# Shaping a minibinder against an aminoglycoside 6-adenylyltransferase

How can a small protein grip a surface where oily and charged side chains lie side by side? This site on an aminoglycoside 6-adenylyltransferase from Paenibacillus is mostly helical, with aromatic and aliphatic groups set among amides, acids and bases. A binder has to cover the nonpolar parts while giving any polar group it buries a partner to replace the water it displaces.

Target sequence: MLLDKTGNGHLIIPQTTTTPLTPPISETAFLQVVNMYCFASLYVAKQILRHDMWVAKQRDTDCKQLLLQMIEWHAKALHGADYDTWHAEKFLNEWAEQEIVADLKKSFGEYDPHHSWAALIVSFELFNRLSLEVAAKYKYTFPGDLFSHIQTWLEEQYDKHR

Starting binder, 91 residues: MSKALQALAELKRIAREEGLDELEKIVEKVESFVSAKEAGIEDIDNEDILNLINESALSLVKVEIKEDPPSEEISKAFIILNKIAEEVASQ

In silico complex, binder last:
């Protein structure tokens, strides 16, 4: 998928990062998903700031696909490569860790800026934590500065708009 | 020119056109490392190239944070950066 040329500012996630089959994790694939999630989360935040809630929720769907990929990699890091994740999206509440499911419930928010901010922060913190645990398991370089920089900005914007 | 070097040239063009001096410098280092590795001149570790790609991603995020509305050219640069990572890993 390519960037939308109409200038609508849609973030298009390349299909190579969301292939129909569960791709094996590699350090390159891990970093691609991390980088895409971090960038997409900034886009969602900016739409919330503009009160463009339909677009914010559409782009949050892109974030959720990347989060789902990380949840699946995390589950396989924890339980082994042969752990059945049912093509990731099916039966997630059963194969994912219960604390992940609990956080995920809080990550969708309501159709308004205030609840969407809170939900975005929950989503970002969950993705950050899972990414750290996955990187630790496979001894990948973890881009902590990327996460810190975005998290600081999100928190500043949240405080500014209380 | 390899696919990786072609993508790096496009990313460098965007960095120049958008006035992204920090990104341009990092991309030039990536070009140098990829060229040397492809030519067999140096035994360049892929981890060193991936670290530079991560520096590029951080540089792009620092710029995008300041953009309102979100920048199409910065988004395009980010997509190209991920393609570079993919092409380097396939070598």
């Amino acid at each position: 998928m390519l960037l939308d040329k109409t200038g609508n500012g849609h973030l298009i996630i390349p299909q190579t990062t969301t292939t129909p089959l569960t791709p094996p994790i590699s350090e390159t694939a891990f970093l691609q998903v991390v980088n895409m999630y971090c960038f997409a989360s900034l886009y969602v935040a900016k739409q919330i700031l503009r009160h463009d809630m339909w677009v914010a929720k559409q782009r949050d769907t892109d974030c959720k696909q990347l989060l789902l990929q990380m949840i699946e990699w995390h589950a396989k890091a924890l339980h082994g490569a042969d752990y059945d994740t049912w093509h990731a999206e099916k039966f997630l509440n059963e194969w994912a860790e219960q604390e992940i499911v609990a956080d995920l419930k809080k990550s969708f928010g309501e159709y308004d800026p205030h609840h969407s901010w809170a939900a975005l922060i929950v989503s970002f913190e969950l993705f950050n934590r899972l990414s750290l645990e996955v990187a630790a398991k496979y001894k990948y370089t973890f881009p902590g500065d990327l996460f810190s920089h975005i998290q600081t900005w999100l928190e500043e914007q949240y405080d500014k708009h209380r | 020119m390899s696919k990786a070097l072609q993508a790096l040239a496009e990313l460098k063009r965007i960095a120049r056109e958008e006035g992204l001096d920090e990104l341009e410098k990092i991309v030039e280092k990536v070009e140098s490392f990829v060229s040397a590795k492809e030519a067999g001149i140096e035994d360049i570790d892929n981890e060193d190239i991936l670290n530079l790609i991560n520096e590029s991603a951080l540089s792009l995020v620092k710029v995008e944070i300041k953009e309102d509305p979100p920048s199409e050219e910065i988004s395009k640069a980010f997509i190209i950066l991920n393609k570079i990572a993919e092409e380097v890993a396939s070598q």

All structures here are computed, and every reported effect rests on a prediction of the interface rather than a measurement.

In the starting model, the binder meets the target with helix 3, helix 4 and the loop between them. Helix 3 runs from the target's E27 and L31 to its L42 and W153, the loop lies against its Y43 and K46, and helix 4 returns past its F39, N35 and Q32. All mutations are in the binder, and each variant is built on, and compared with, the best design so far.

1. L58→I + K76→R gives a predicted loss. In helix 3, L58 rests against the target's D145, L146 and H149, whereas isoleucine, which branches closer to the backbone, no longer reaches H149. Position 76, in helix 4, has no lasting contact with the target as either residue. The lost packing is a plausible cause, though the mutations are not tested separately. Neither is kept.

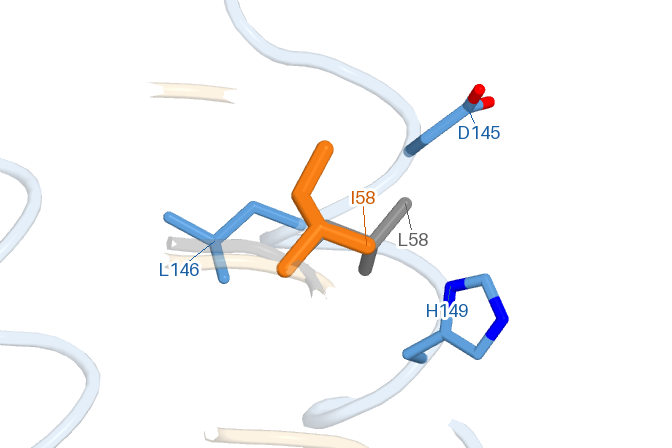
L58→I beside the target's D145, L146 and H149, with the old side chain in gray, the new one in orange and target residues in blue. Here and below, any dashes link polar atoms that lie close in one sampled model; the discussion ignores those that don't recur across predictions.

2. I65→V + P69→M leaves predicted binding about the same. At the end of helix 3, the smaller valine still sits against the target's L42 and W153, and its backbone adds a hydrogen bond to W153. In the loop, methionine leans on the target's R50, which proline only grazed. These added contacts bring no net benefit, so the starting design stays.

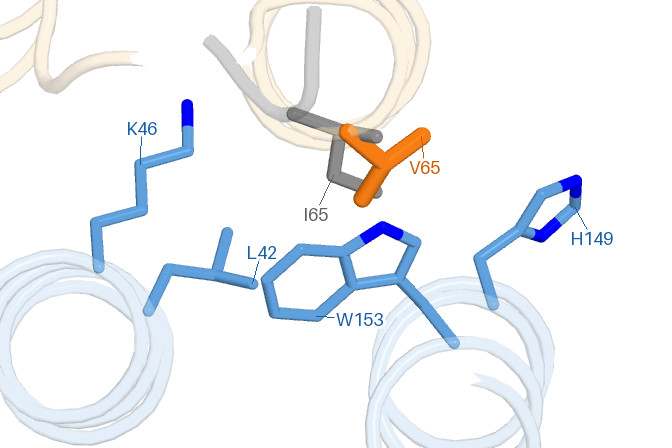
I65→V with the target's L42, K46, H149 and W153.

3. F78→L + S90→Q is predicted to bind more tightly. Leucine in helix 4 covers the target's N35 and F39, as phenylalanine did, while position 90 remains away from the interface. Nearby, the binder's V61 gains contact with F39 as its S75 loses it, and its N82 forms a hydrogen bond to N35. The binder's N54 also trades the target's L31 for P143. A smaller side chain at 78 may let its neighbours settle better, but S90→Q could contribute too. Both are carried forward.

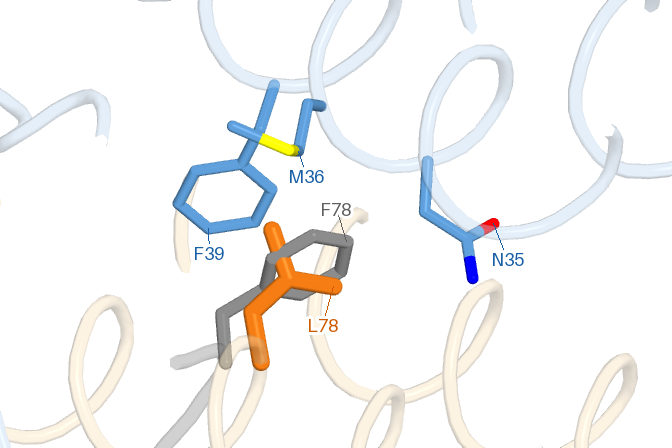
F78→L with the target's N35, M36 and F39.

4. L78→T makes no clear difference to the prediction. Threonine keeps the contact with the target's F39 but falls short of N35. The binder's N54 and I74 also lose their contacts with the target's P143 and F39, respectively. Position 78 appears to tolerate a small side chain, even with a thinner interface around it. Leucine stays.

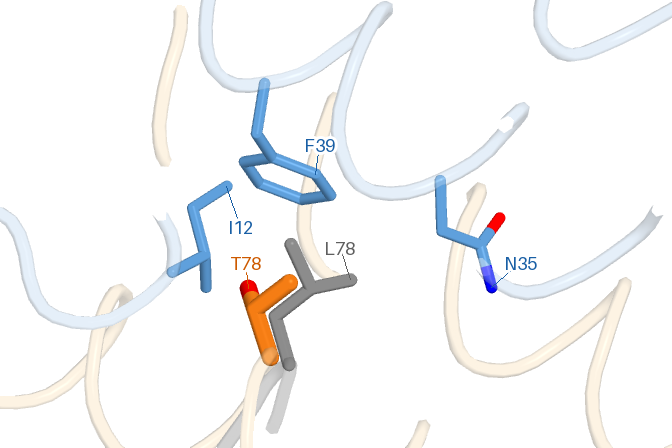
L78→T with the target's I12, N35 and F39.

5. With I65→V + E86→T, the binder is predicted to bind more weakly. Valine again lies against the target's L42 and W153, this time without the backbone hydrogen bond. Position 86, in helix 4, only brushes the target's T28 and Q32 before and after. The contacts offer little explanation. Threonine is less suited to a helix than glutamate, but valine might also carry a cost that its partner mutation masked in variant 2. Both are dropped.

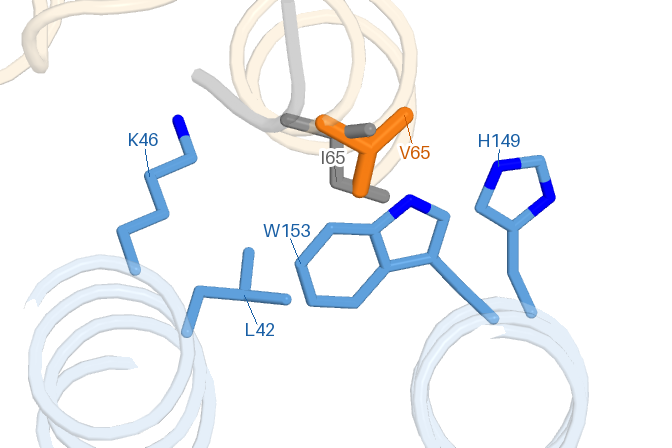
I65→V with the target's L42, K46, H149 and W153.

6. L58→N brings a large predicted gain. Leucine was pressed against the target's D145 and H149, while asparagine only skims its N35, P143 and L146, and the binder shifts position. The binder's N54 leaves the target's P143 to rest on L31 and hydrogen-bond with N35, which the binder's A57 now touches as well. The binder's L50 loses contact with the target's E27 and L31. Since asparagine itself touches so little, the benefit probably comes from the new seating of helix 3, and perhaps from removing an oily group from beside an acid. Isoleucine in variant 1 would have offered no such relief. N58 is kept.

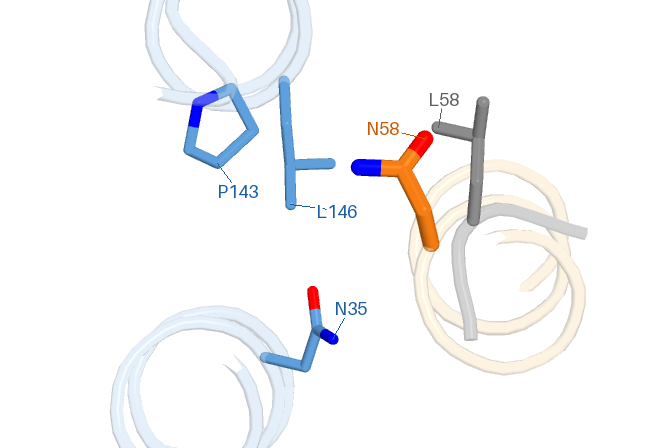
L58→N with the target's N35, P143 and L146, the old binder laid onto the new pose.

7. E64→R + P70→A produces a large predicted loss. E64, in helix 3, had lain against the target's F39 and L42 and held K46 through a salt bridge and a backbone hydrogen bond. P70, in the loop, had rested on the target's Y43 and K46. The variant cannot be placed reliably on the target, so its contacts are unknown. Putting a positive charge beside a lysine and loosening the loop could each be harmful, and neither mutation is retained.

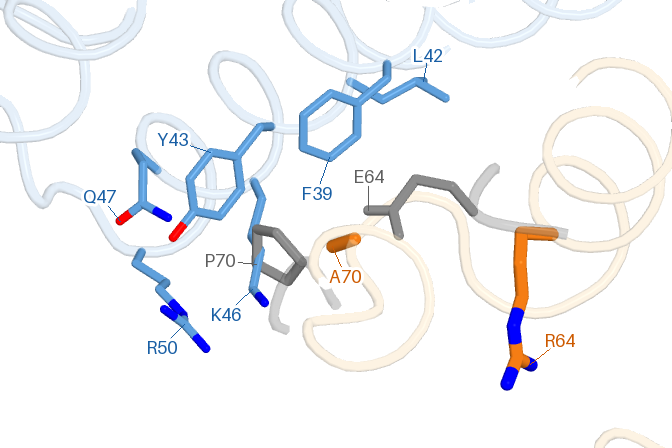
P70→A + E64→R with the target's F39, L42, Y43, K46, Q47 and R50.

8. P70→I is predicted to bind much more weakly. Isoleucine makes no lasting contact with the target, giving up proline's hold on Y43 and K46, and the salt bridge from the binder's D68 to the target's R50 disappears. This single mutation shows that being hydrophobic is not enough here. Proline's ring restricts the backbone, and probably shapes the loop so that both it and its neighbours meet the target. P70 stays.

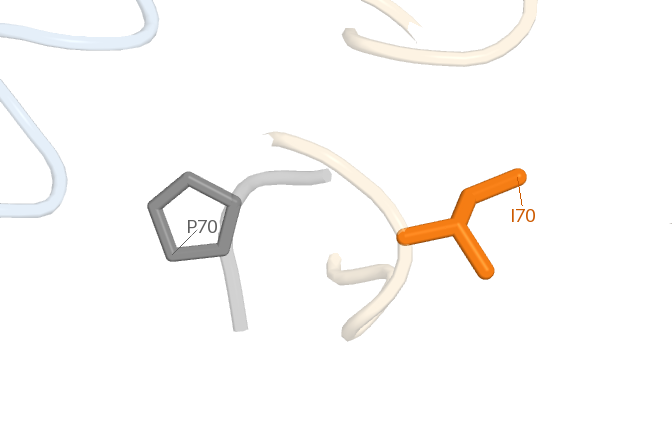
P70→I, with the old binder laid onto the new pose and no target residue close enough to be drawn.

9. A57→V leads to a large predicted loss. Alanine in helix 3 touches the target's N35, and valine reaches L146 as well. However, the binder moves: its N54 loses both the packing on the target's L31 and the hydrogen bond to N35, and its V61 also leaves N35. The extra methyl groups seem to wedge the helix out of its seat, so a contact gained locally can cost more elsewhere. Alanine is retained.

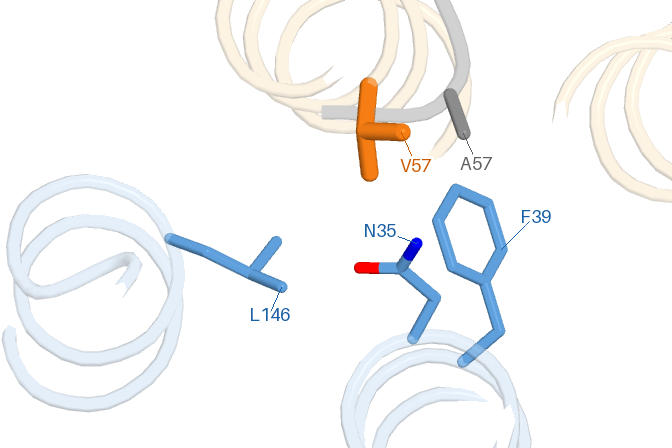
A57→V with the target's N35, F39 and L146.

10. A7→L + N54→R yields a predicted gain. Position 7, in helix 1, has no lasting target contact in either form. At 54, arginine gives up asparagine's hydrogen bond to the target's N35, but forms a salt bridge with E27 and lies along L31 and T141. Its long chain and charged tip suit a spot where a leucine neighbours an acid.
The pose shifts too. The binder's E47 hydrogen-bonds to the target's T141, its L50 returns to E27, and its N58 hydrogen-bonds to the backbone of L146. Meanwhile its A57 and V61 leave the target's N35, and V61 also leaves C38. Arginine is the likelier source of the gain, though an effect of L7 on the fold cannot be excluded. Both are carried forward.

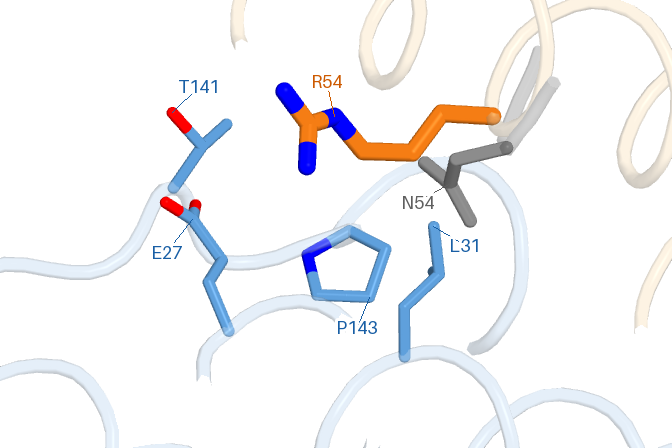
N54→R with the target's E27, L31, T141 and P143, the old binder laid onto the new pose.

11. For E67→K + L78→H, the result is a large predicted loss. Loop position 67 keeps its backbone hydrogen bond to the target's K46, but now brings a positive charge to a basic region. Histidine covers the target's N35, M36 and F39, as leucine did, and adds a hydrogen bond to the backbone of N35, while the binder's N82 loses its bond to the backbone of Q32. Polarity alone at 78 is an unconvincing explanation, since threonine was tolerated earlier. A bulky polar ring, the charge reversal or both may be responsible, and both are discarded.

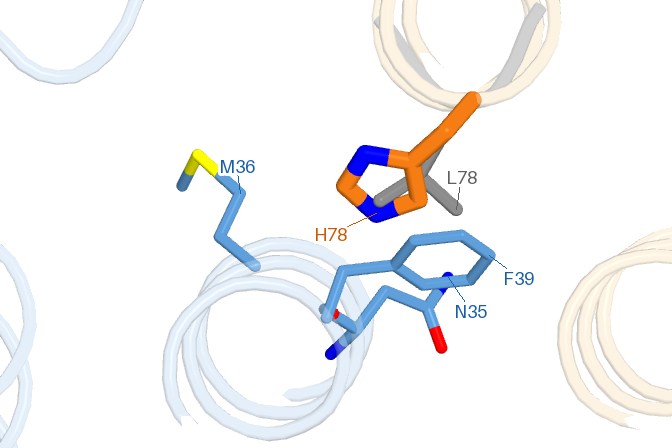
L78→H with the target's N35, M36 and F39.

12. V61→T is predicted to weaken binding. Valine in helix 3 nestles among the target's F39, L146 and I150, and threonine keeps only L146 and I150. The two side chains have nearly the same shape, with a hydroxyl replacing a methyl, so the likely cost is a polar group left without a partner in an oily patch. Valine stays.

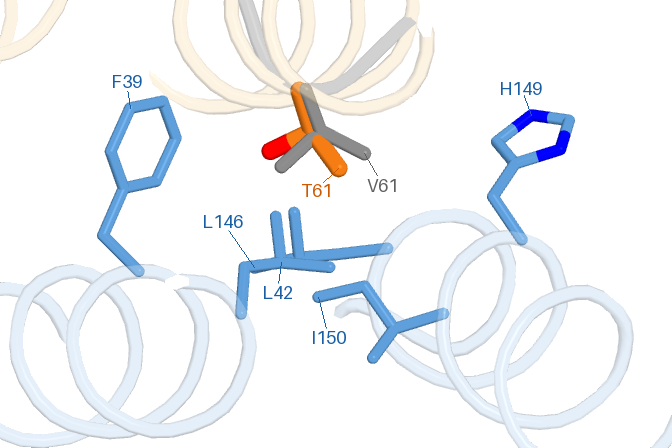
V61→T with the target's F39, L42, L146, H149 and I150.

13. N82→Q + E86→K results in a large predicted loss. N82, in helix 4, had rested on the target's Q32 and hydrogen-bonded with Q32 and N35. The longer glutamine only lies against L31. K86 forms a salt bridge with the target's E27, where glutamate had merely brushed T28 and Q32.
The binder shifts, and its I65 and D68 gain contacts around the target's K46. At the other end, its L50 leaves E27, and its E47 moves away from that like charge but loses the bond to T141. The new interactions apparently cannot replace the close-fitting hydrogen bonds, although the mutations' separate effects are unknown. Neither is kept.

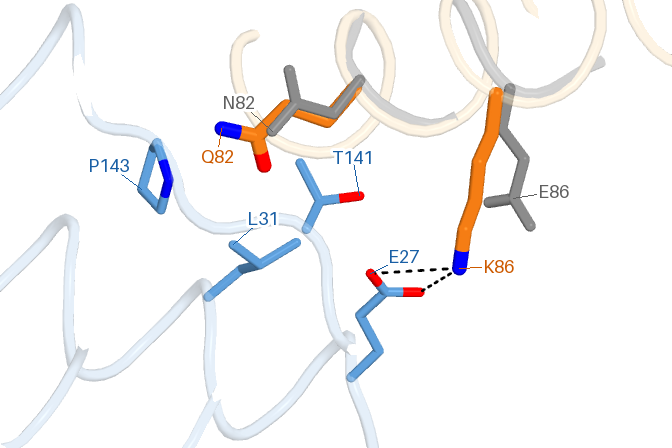
N82→Q + E86→K with the target's E27, L31, T141 and P143, the old binder laid onto the new pose.

14. L60→N + P70→A is predicted to bind far more weakly. L60, in helix 3, had covered the target's F39, and P70 its Y43 and K46. No dependable bound arrangement emerges for the variant. An amide is a poor substitute for leucine against an aromatic ring, and variant 8 already showed the loop's sensitivity at 70, so either mutation could be at fault. Both are dropped.

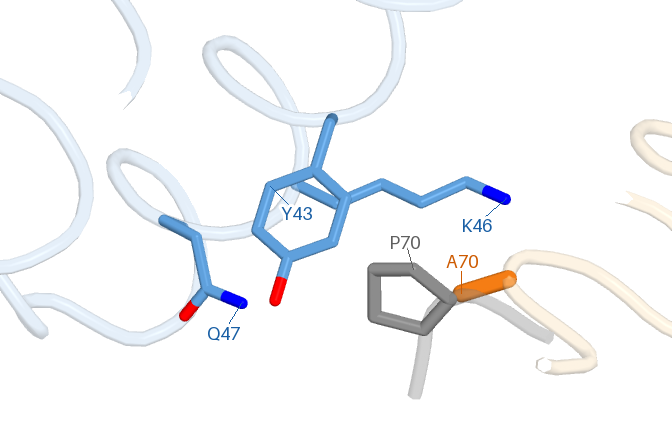
P70→A with the target's Y43, K46 and Q47, the variant laid onto the earlier design's pose.

15. R54→Y causes a large predicted loss. Tyrosine keeps the target's L31 and T141 and spreads onto N35 and P143, but cannot form the salt bridge with E27. The binder's N58 swaps its hydrogen bond to the backbone of the target's L146 for one to H149, and the binder's I65 loses contact with that histidine. Its E47 also moves away from the target's E27. Broader packing does not seem to make up for the lost charge pair and the rearrangement along helix 3. Arginine stays.

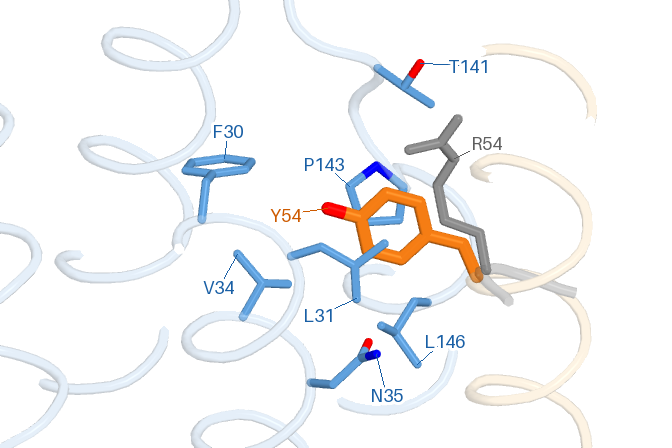
R54→Y with the target's F30, L31, V34, N35, T141, P143 and L146.

The best design overall is variant 10, which carries A7→L + N54→R + L58→N + F78→L + S90→Q. It is predicted to bind much more tightly than the starting design, and its interface is modelled with confidence.

Final binder: MSKALQLLAELKRIAREEGLDELEKIVEKVESFVSAKEAGIEDIDNEDILNLIRESANSLVKVEIKEDPPSEEISKALIILNKIAEEVAQQ

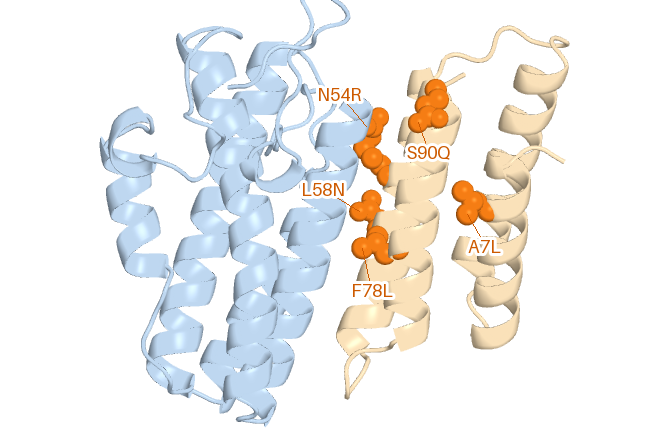
The whole final complex, with the target in pale blue, the binder in pale orange and side chains that differ from the start as orange spheres.

What does this target want from a binder? At the centre of the site, the predictions favor nonpolar side chains. The binder's V61 meets the target's F39, L146 and I150, supported by L60 on F39 and I65 on L42, H149 and W153. Leucine suits binder position 78, although threonine did about as well when tried.

Around that centre, the predictions favor well-placed polar groups: the binder's R54 opposite the target's E27, a small amide at 58 near the backbone of L146, and N82 between Q32 and N35. At the basic end, they favor keeping the binder's acidic E64 and D68 opposite the target's K46 and R50, with proline at 70 against Y43. Support for L60, E64, I65 and N82 comes from modelled contacts and paired mutations, and for D68 from contacts alone, so it is less direct.

The predictions argue against added bulk at binder position 57, a hydroxyl at 61, tyrosine in place of R54 and the replacement of P70. They also suggest caution with positive charges near the target's K46. Throughout, they favor side chains that let the whole binder sit well over those that merely add a contact of their own.